User: The target is a DUF6894 domain-containing protein from Rhizobium radiobacter: MPRYFFHVRDAEGLSVDTEGAMLSDDERACIEAVQAAREMLAEKILKNEVVDGAEFEVVRGDGVLVAKIPLKSVVRFE
The starting binder is this nanobody: QVQLVESGGGLVQPGRSLRLSCAASGYSVSDLRTAWYRQAPGKQRELVASISASGSTDYADSVKGRFTISRDNGKNTVYLQMNSLKPEDTAVYYCNVLGGEYWGQGTQVTVSS

Backbone model:
């Protein structure tokens, strides 16, 4: 199973995920990243904090950038 | 809001080509992994092709050499070029992003003589 890293980028820079997670494929990694982004967004909302354009950068162990997931992109309004 | 609209499906003869489009809004196609899936009646949805944010592509074995996934960042659109179409390619084709959180409505591709 490949290892995936979930870095967080915001206005202050990149918070590097040095540990990562073993996941079955890129799709699973994106699912996990969306969940993590929703959790982070919820925490910011509870603390009345600015989201500031924060995003996850999902990188596979071979260095491929799988996705950048803005926290704002994981919310649905209907 | 993230939205995806598939187009380009149709009825074609075997051996012909179609190009599917997945027009995106609410995000940049250069930031997200986009995947094409297809589902034939009575079958499970299967991955056809994907393109990562860095542009790395992957294909199902059944379509390698015939299908090409690509994107146009200026139009914010991901394409699936389908060459040498076979009856077995008949399905509804869906694009998705964010690990399956957003799906389009699908576009029908029918390959028959």
């Amino acid at each position: 199973m490949p290892r995936y890293f979930f870095h967080v980028r915001d206005a202050e820079g990149l918070s590097v995920d040095t540990e990562g997670a073993m996941l079955s494929d890129d799709e699973r990694a994106c699912i996990e990243a969306v969940q993590a982004a929703r959790e982070m967004l919820a925490e910011k909302i509870l603390k009345n904090e600015v989201v500031d354009g924060a995003e996850f950068e999902v990188v596979r162990g071979d260095g491929v950038l799988v996705a950048k997931i803005p926290l704002k992109s994981v919310v649905r309004f209907e | 809001q993230v939205q995806l609209v598939e187009s380009g499906g149709g009825l074609v003869q075997p051996g012909r080509s179609l190009r599917l489009s997945c027009a995106a809004s609410g995000y940049s196609v250069s930031d997200l992994r986009t995947a094409w899936y297809r589902q034939a009646p009575g079958k499970q949805r299967e991955l056809v092709a994907s393109i990562s944010a860095s542009g790395s592509t992957d294909y199902a074995d059944s379509v390698k050499g015939r299908f090409t996934i690509s994107r146009d960042n200026g139009k914010n659109t991901v394409y699936l070029q389908m060459n040498s179409l076979k009856p077995e390619d008949t399905a509804v084709y869906y694009c998705n992003v964010l690990g399956g959180e957003y799906w389009g409505q699908g576009t029908q591709v029918t390959v028959s003589s």
Where is the site?

Model: It spans the target's helical residues D26, E27, C30, I31, V34, K72 and S73, strand residues R60 and V66 to P70, and loop residues V64, L65, R76 and F77. Numbering is sequential along each chain, not by an antibody scheme. Every structure and outcome here is a prediction, with no measured affinity behind it. Each variant is compared with its parent, the best design so far.

User: The starting nanobody has no reliable pose, so its contacts are unknown. True or false: A53F in CDR2 with L98G in CDR3 would boost predicted affinity.

Model: False; predicted affinity goes down. The variant has no reliable pose either, so contacts cannot explain the drop or assign it to one edit.

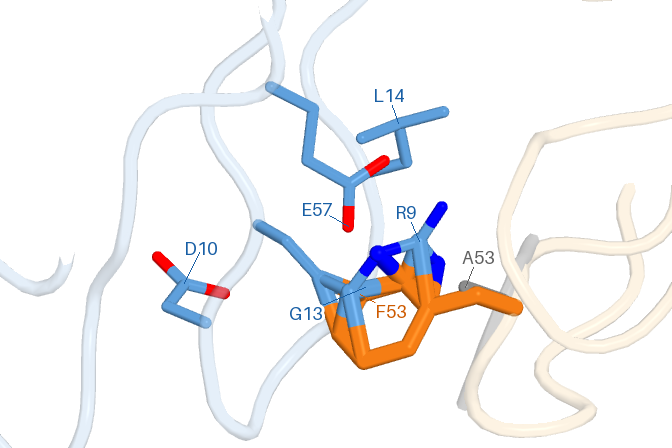
A53F near target R9, D10, L14 and E57, with the old side chain gray, the new one orange and target residues blue. These views use one predicted model apiece and draw its polar contacts as dashes; the text follows the consensus of the predictions, so the two can differ.

User: Y102 in CDR3 likewise has no known partner. Does Y102E improve modelled binding, or is it a liability?

Model: It's a predicted liability. An acid replaces an aromatic ring, but the pose stays too uncertain to show why that hurts.

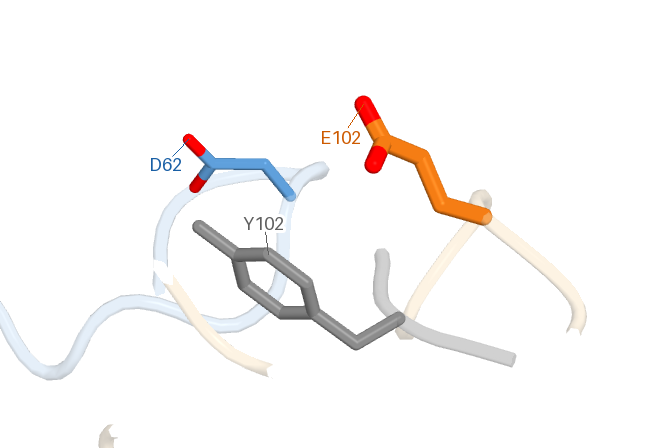
Y102E beside target D62.

User: What does Y102F, at the same position, do to computed affinity?

Model: Nothing meaningful; computed affinity holds steady, still without a dependable pose. The hydroxyl seems dispensable here, and the starting design remains the parent.

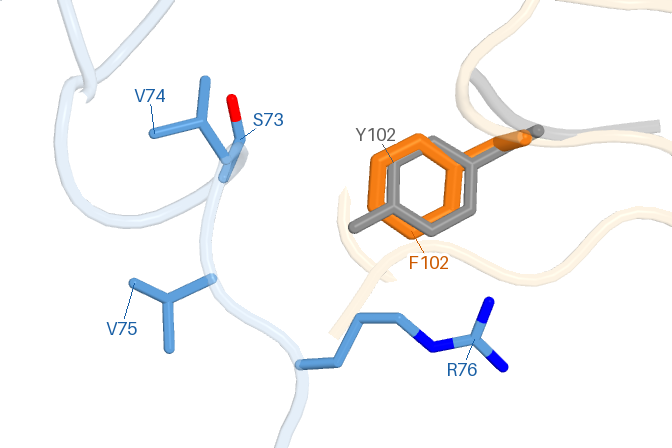
Y102F with target S73, V74, V75 and R76.

User: S52 in CDR2 has no established contacts. Is predicted binding preserved in the S52T variant?

Model: Preserved and improved, in the prediction. A credible pose appears, with T52 resting against target V64 and V66. Threonine keeps the hydroxyl and adds a methyl group, which probably gives those valines a small nonpolar surface to meet. S52T is carried forward.

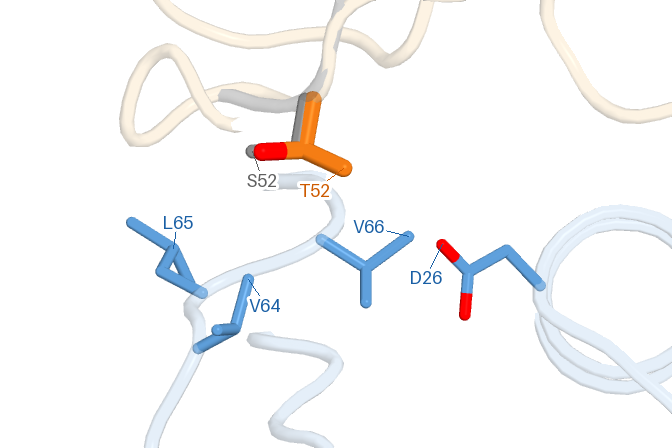
S52T with target D26, V64, L65 and V66.

User: Binder S54 lies against target L65 and hydrogen-bonds to its backbone through both its own backbone and its side chain. True or false: S54W would boost predicted affinity.

Model: False; predicted affinity falls sharply and the pose becomes unreliable. Tryptophan is probably too bulky for a spot where the two backbones come so close.

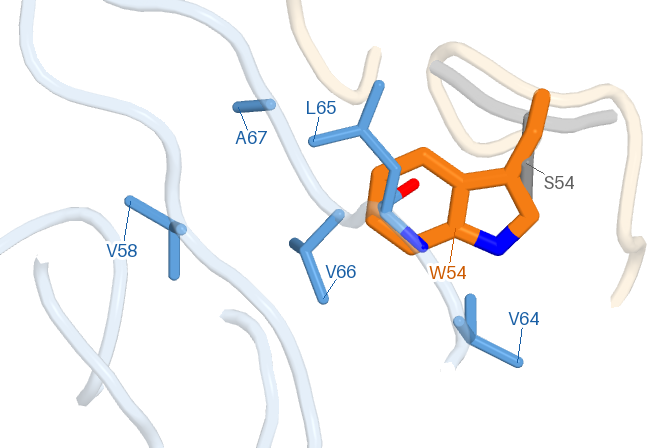
S54W with target V58, V64, L65, V66 and A67.

User: R33 in CDR1 packs against target D26, E27, C30 and V66. Does R33T improve modelled binding, or is it a liability?

Model: It's a serious predicted liability, leaving no trustworthy pose. Arginine bridges the target's helix and strand, and a short, branched threonine likely cannot reach across.

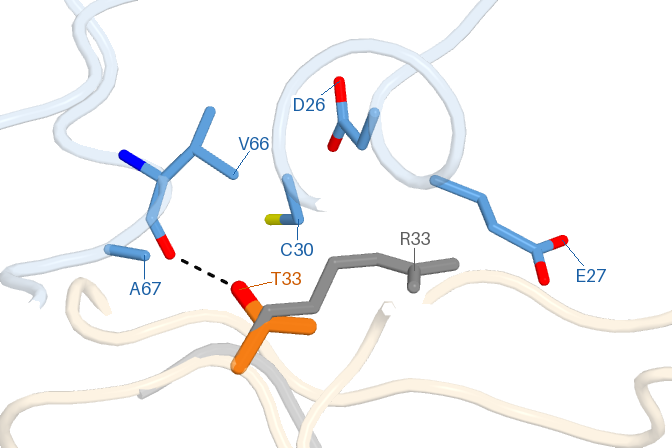
R33T with target D26, E27, C30, V66 and A67.

User: R33 has those same partners, while binder Y102 hydrogen-bonds to the backbone of target S73 and leans on R76. What does R33H with Y102F do to computed affinity?

Model: It raises computed affinity. H33 keeps arginine's partners, while F102 only grazes S73. Binder Y27 gains a hydrogen bond to the backbone of target K68 and contact with P70, and binder L98 meets target C30. Hydrogen bonds from binder Y37 to target E27, and from the binder's E101 backbone to target R76, disappear.

A flat ring may suit position 33, but Y102F was neutral only in a design with an uncertain pose, so the credit stays shared. Both edits enter the parent.

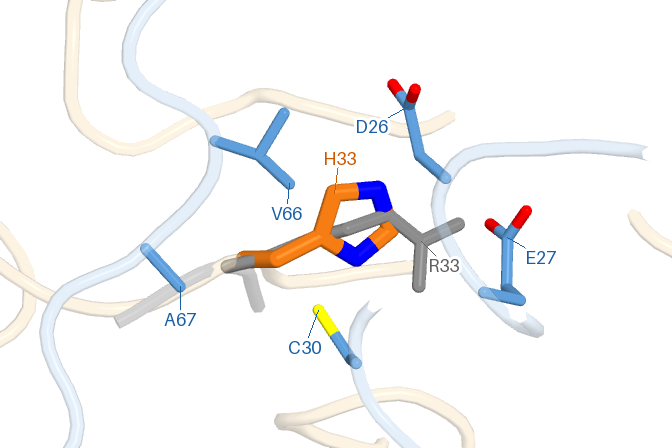
R33H with target D26, E27, C30, V66 and A67.

User: Binder T52 sits on target V64 and V66, and G99 in CDR3 just brushes target E27, C30 and I31. Is predicted binding preserved with T52S and G99R?

Model: No, predicted binding is greatly reduced, and no pose is convincing. Serine gives up the methyl that seemed to help earlier, and arginine may crowd the target helix. Either could be responsible.

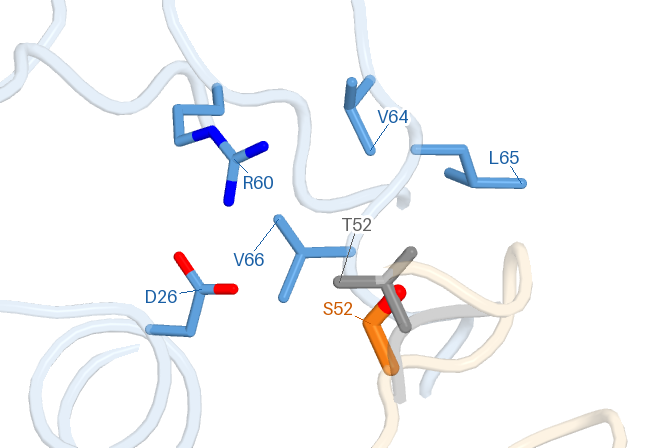
T52S with target D26, R60, V64, L65 and V66.

User: D31 in CDR1 touches target K68, with a hydrogen bond between their backbones, and S56 in CDR2 touches target V64. True or false: D31V with S56L would boost predicted affinity.

Model: False; predicted affinity drops steeply and the pose is no longer dependable. Valine removes a negative charge beside a lysine, and leucine adds bulk near V64. Their effects cannot be separated here.

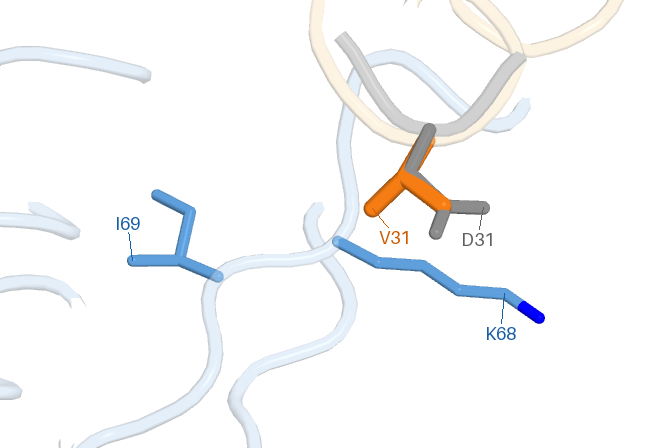
D31V with target K68 and I69.

User: Binder L98 nestles against target C30, V34 and I69. Does L98F improve modelled binding, or is it a liability?

Model: Neither; it's predicted to be neutral. F98 keeps V34 and I69 and trades C30 for A67. This hydrophobic patch apparently accepts either side chain without rewarding the larger one. The parent keeps leucine.

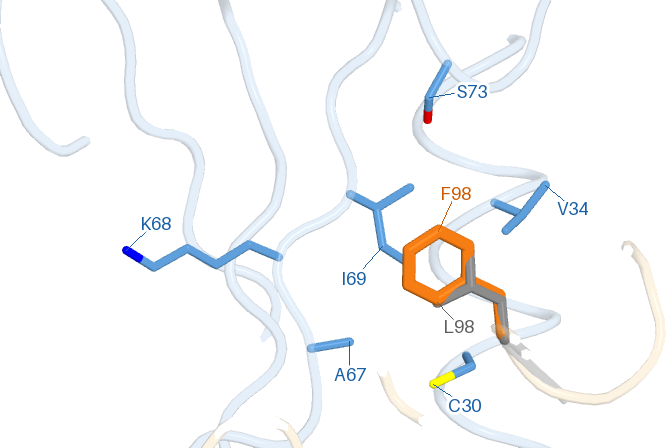
L98F with target C30, V34, A67, I69 and S73.

User: T34 in CDR1 has no consistent target contact, while T52 rests on target V64 and V66. What does T34V with T52S do to computed affinity?

Model: It lowers computed affinity severely, and the pose turns uncertain. Every design so far with serine at 52 lacks a reliable pose, which casts suspicion on T52S, though T34V could contribute indirectly.

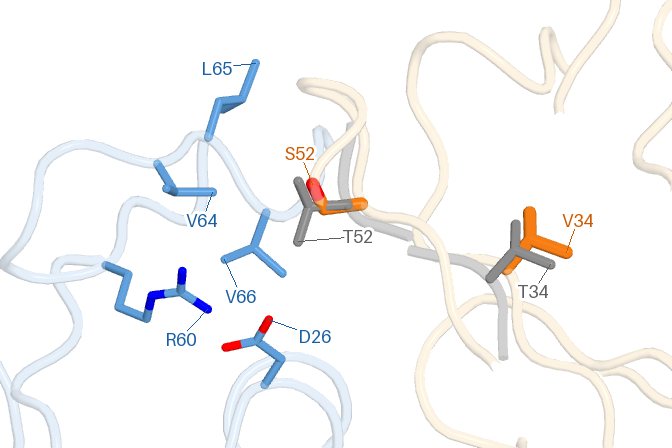
T52S and T34V with target D26, R60, V64, L65 and V66.

User: Binder H33 contacts target D26, E27, C30 and V66, and S54 still touches and hydrogen-bonds to target L65. Is predicted binding preserved with H33F and S54A?

Model: Preserved and greatly improved, by prediction. F33 has the same partners as histidine. A54 loses the side-chain hydrogen bond but keeps the backbone one and the packing against L65. Binder Y37 regains its hydrogen bond to target E27 and also rests against it, while binder S56 leaves target V64.

Phenylalanine plausibly covers the nonpolar C30 and V66 better, and alanine is small enough to let the backbones pair. Neither edit is isolated, and both are carried forward.

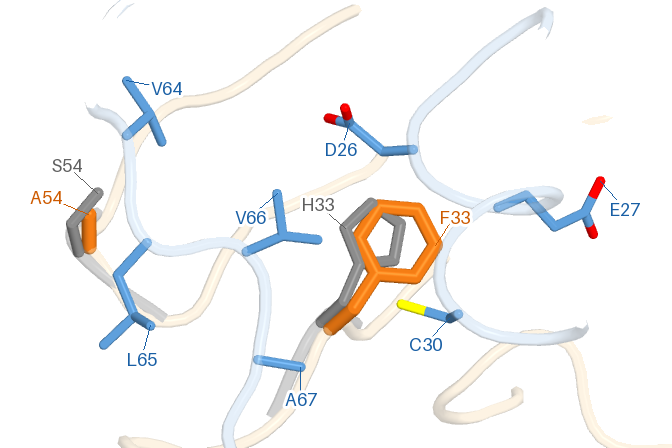
H33F and S54A with target D26, E27, C30, V64, L65 and V66.

User: L32 in CDR1 lightly touches target V66 and A67, and F33 spans target D26, E27, C30 and V66. True or false: L32E with F33H would boost predicted affinity.

Model: False; predicted affinity goes far down, with no credible pose. Histidine supported a pose in an earlier parent, so a charge beside the nonpolar V66 and A67 is a plausible cause, although losing phenylalanine may matter too.

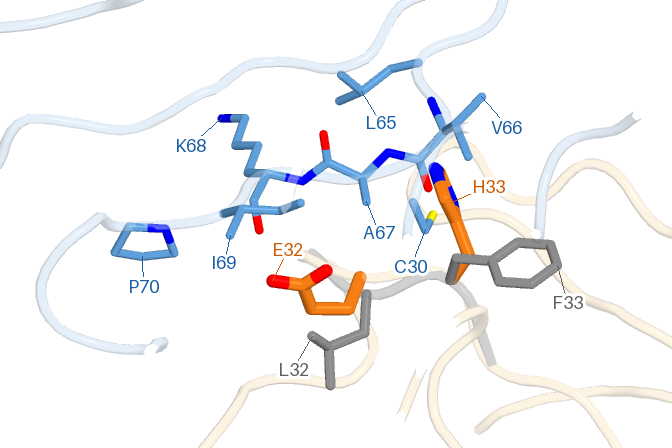
F33H and L32E with target C30, V66, A67, K68 and I69.

User: With F33 on that same patch and T52 on target V64 and V66, does F33H with T52E improve modelled binding, or is it a liability?

Model: It's a major predicted liability, and the pose cannot be trusted. Glutamate brings a longer, charged side chain to the valines, likely a poor match. Again, the effect of F33H cannot be separated out.

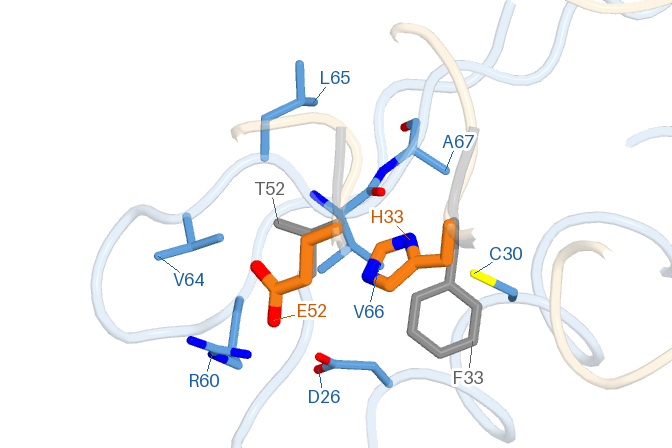
F33H and T52E with target D26, C30, R60, V64 and V66.

User: Binder A53 touches target L65 and makes backbone hydrogen bonds with L65 and V66. Binder G99 skims target E27 and I31. What does A53S with G99T do to computed affinity?

Model: It lowers computed affinity, though the pose holds. S53 keeps the L65 packing and the V66 bond but loses the backbone bond to L65. T99 presses against E27 and I31 and hydrogen-bonds to the I31 backbone. Binder E101 gains a salt bridge to target R38, while binder L98 loses target C30.

The new contacts may not make up for disturbed backbone pairing and hydrophobic packing, but neither edit can be blamed alone.

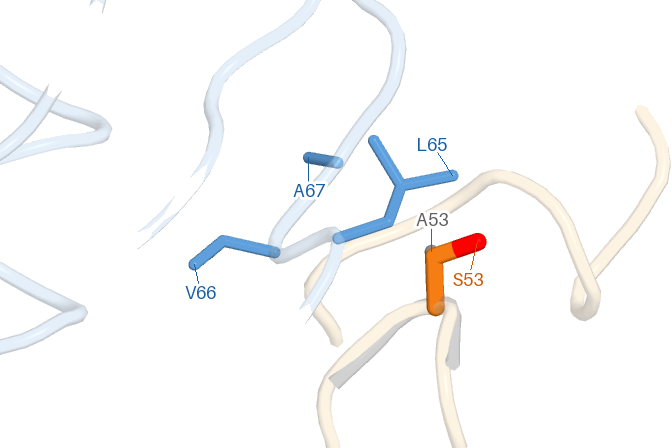
A53S with target L65, V66 and A67.

User: Binder D31 still lies against target K68, backbone bonded to backbone. Is predicted binding preserved in the D31N variant?

Model: No, predicted binding is much reduced, and the pose becomes doubtful. Asparagine is nearly the same shape and could make the same backbone bond, so the lost charge is the likely cause, which also fits the D31V variant. No salt bridge to K68 is modelled, however, so aspartate might instead be shaping CDR1.

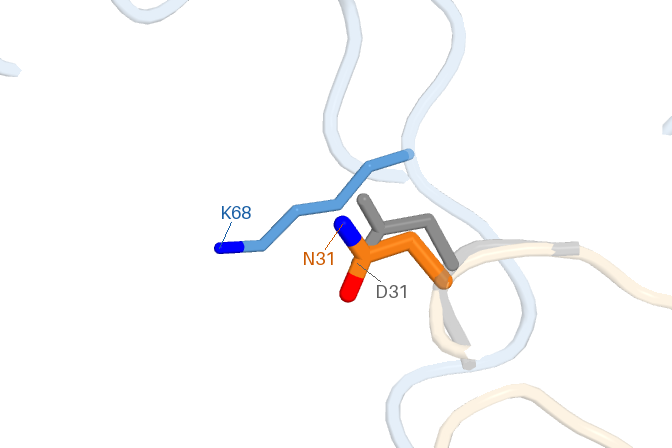
D31N beside target K68.

User: Binder T52 remains against target V64 and V66. True or false: T52Y would boost predicted affinity.

Model: False; predicted affinity falls a long way, with no reliable pose. Tyrosine is probably too large. Together with the serine and glutamate variants, this suggests a snug space that threonine fills well.

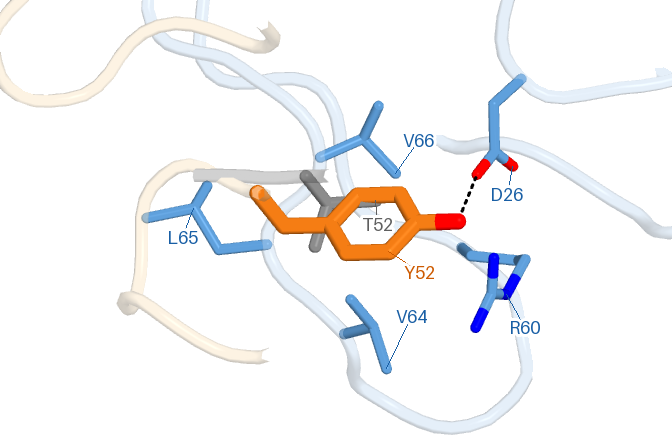
T52Y with target D26, R60, V64, L65 and V66.

User: Which design is best overall?

Model: The one carrying R33F, S52T, S54A and Y102F relative to the start. It is predicted to bind far better than the starting nanobody, with a confidently modelled interface.
Its sequence is: QVQLVESGGGLVQPGRSLRLSCAASGYSVSDLFTAWYRQAPGKQRELVASITAAGSTDYADSVKGRFTISRDNGKNTVYLQMNSLKPEDTAVYYCNVLGGEFWGQGTQVTVSS

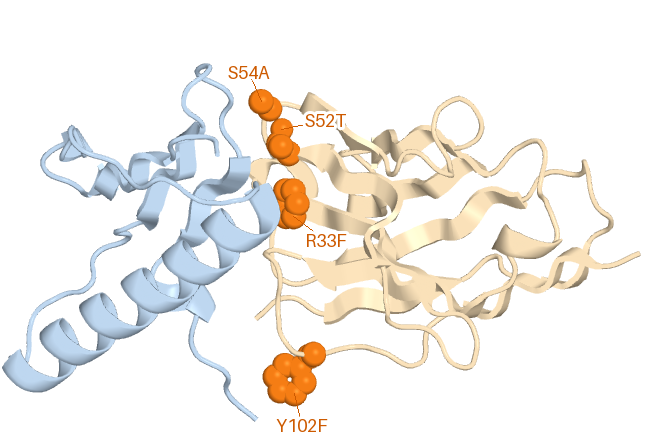
The whole final complex, with the target pale blue, the binder pale orange and the side chains that differ from the start as orange spheres.

User: What does this target want from a binder?

Model: The predictions favor a compact CDR2 along target V64 to V66: threonine at 52 against the valines, and small residues, here alanines, at 53 and 54 to pair with the target backbone. In CDR1 they favor aspartate at 31 beside target K68, and a side chain at 33 that spans target D26, E27, C30 and V66, with phenylalanine in the best design. At 98, leucine or phenylalanine suits the patch around target V34 and I69.

Around that core, binder Y37 hydrogen-bonds to target E27, binder Y27 rests on target P70 and S73, binder F102 meets target R76, and binder Q1 bonds to the backbone of target F77.

The predictions argue against bulky rings at 52 or 54, serine at 52, a short side chain like threonine at 33, and losing the acid at 31. Glutamate at 32 or 52 and larger residues at 99 also look unfavorable, though that evidence comes only from combined edits.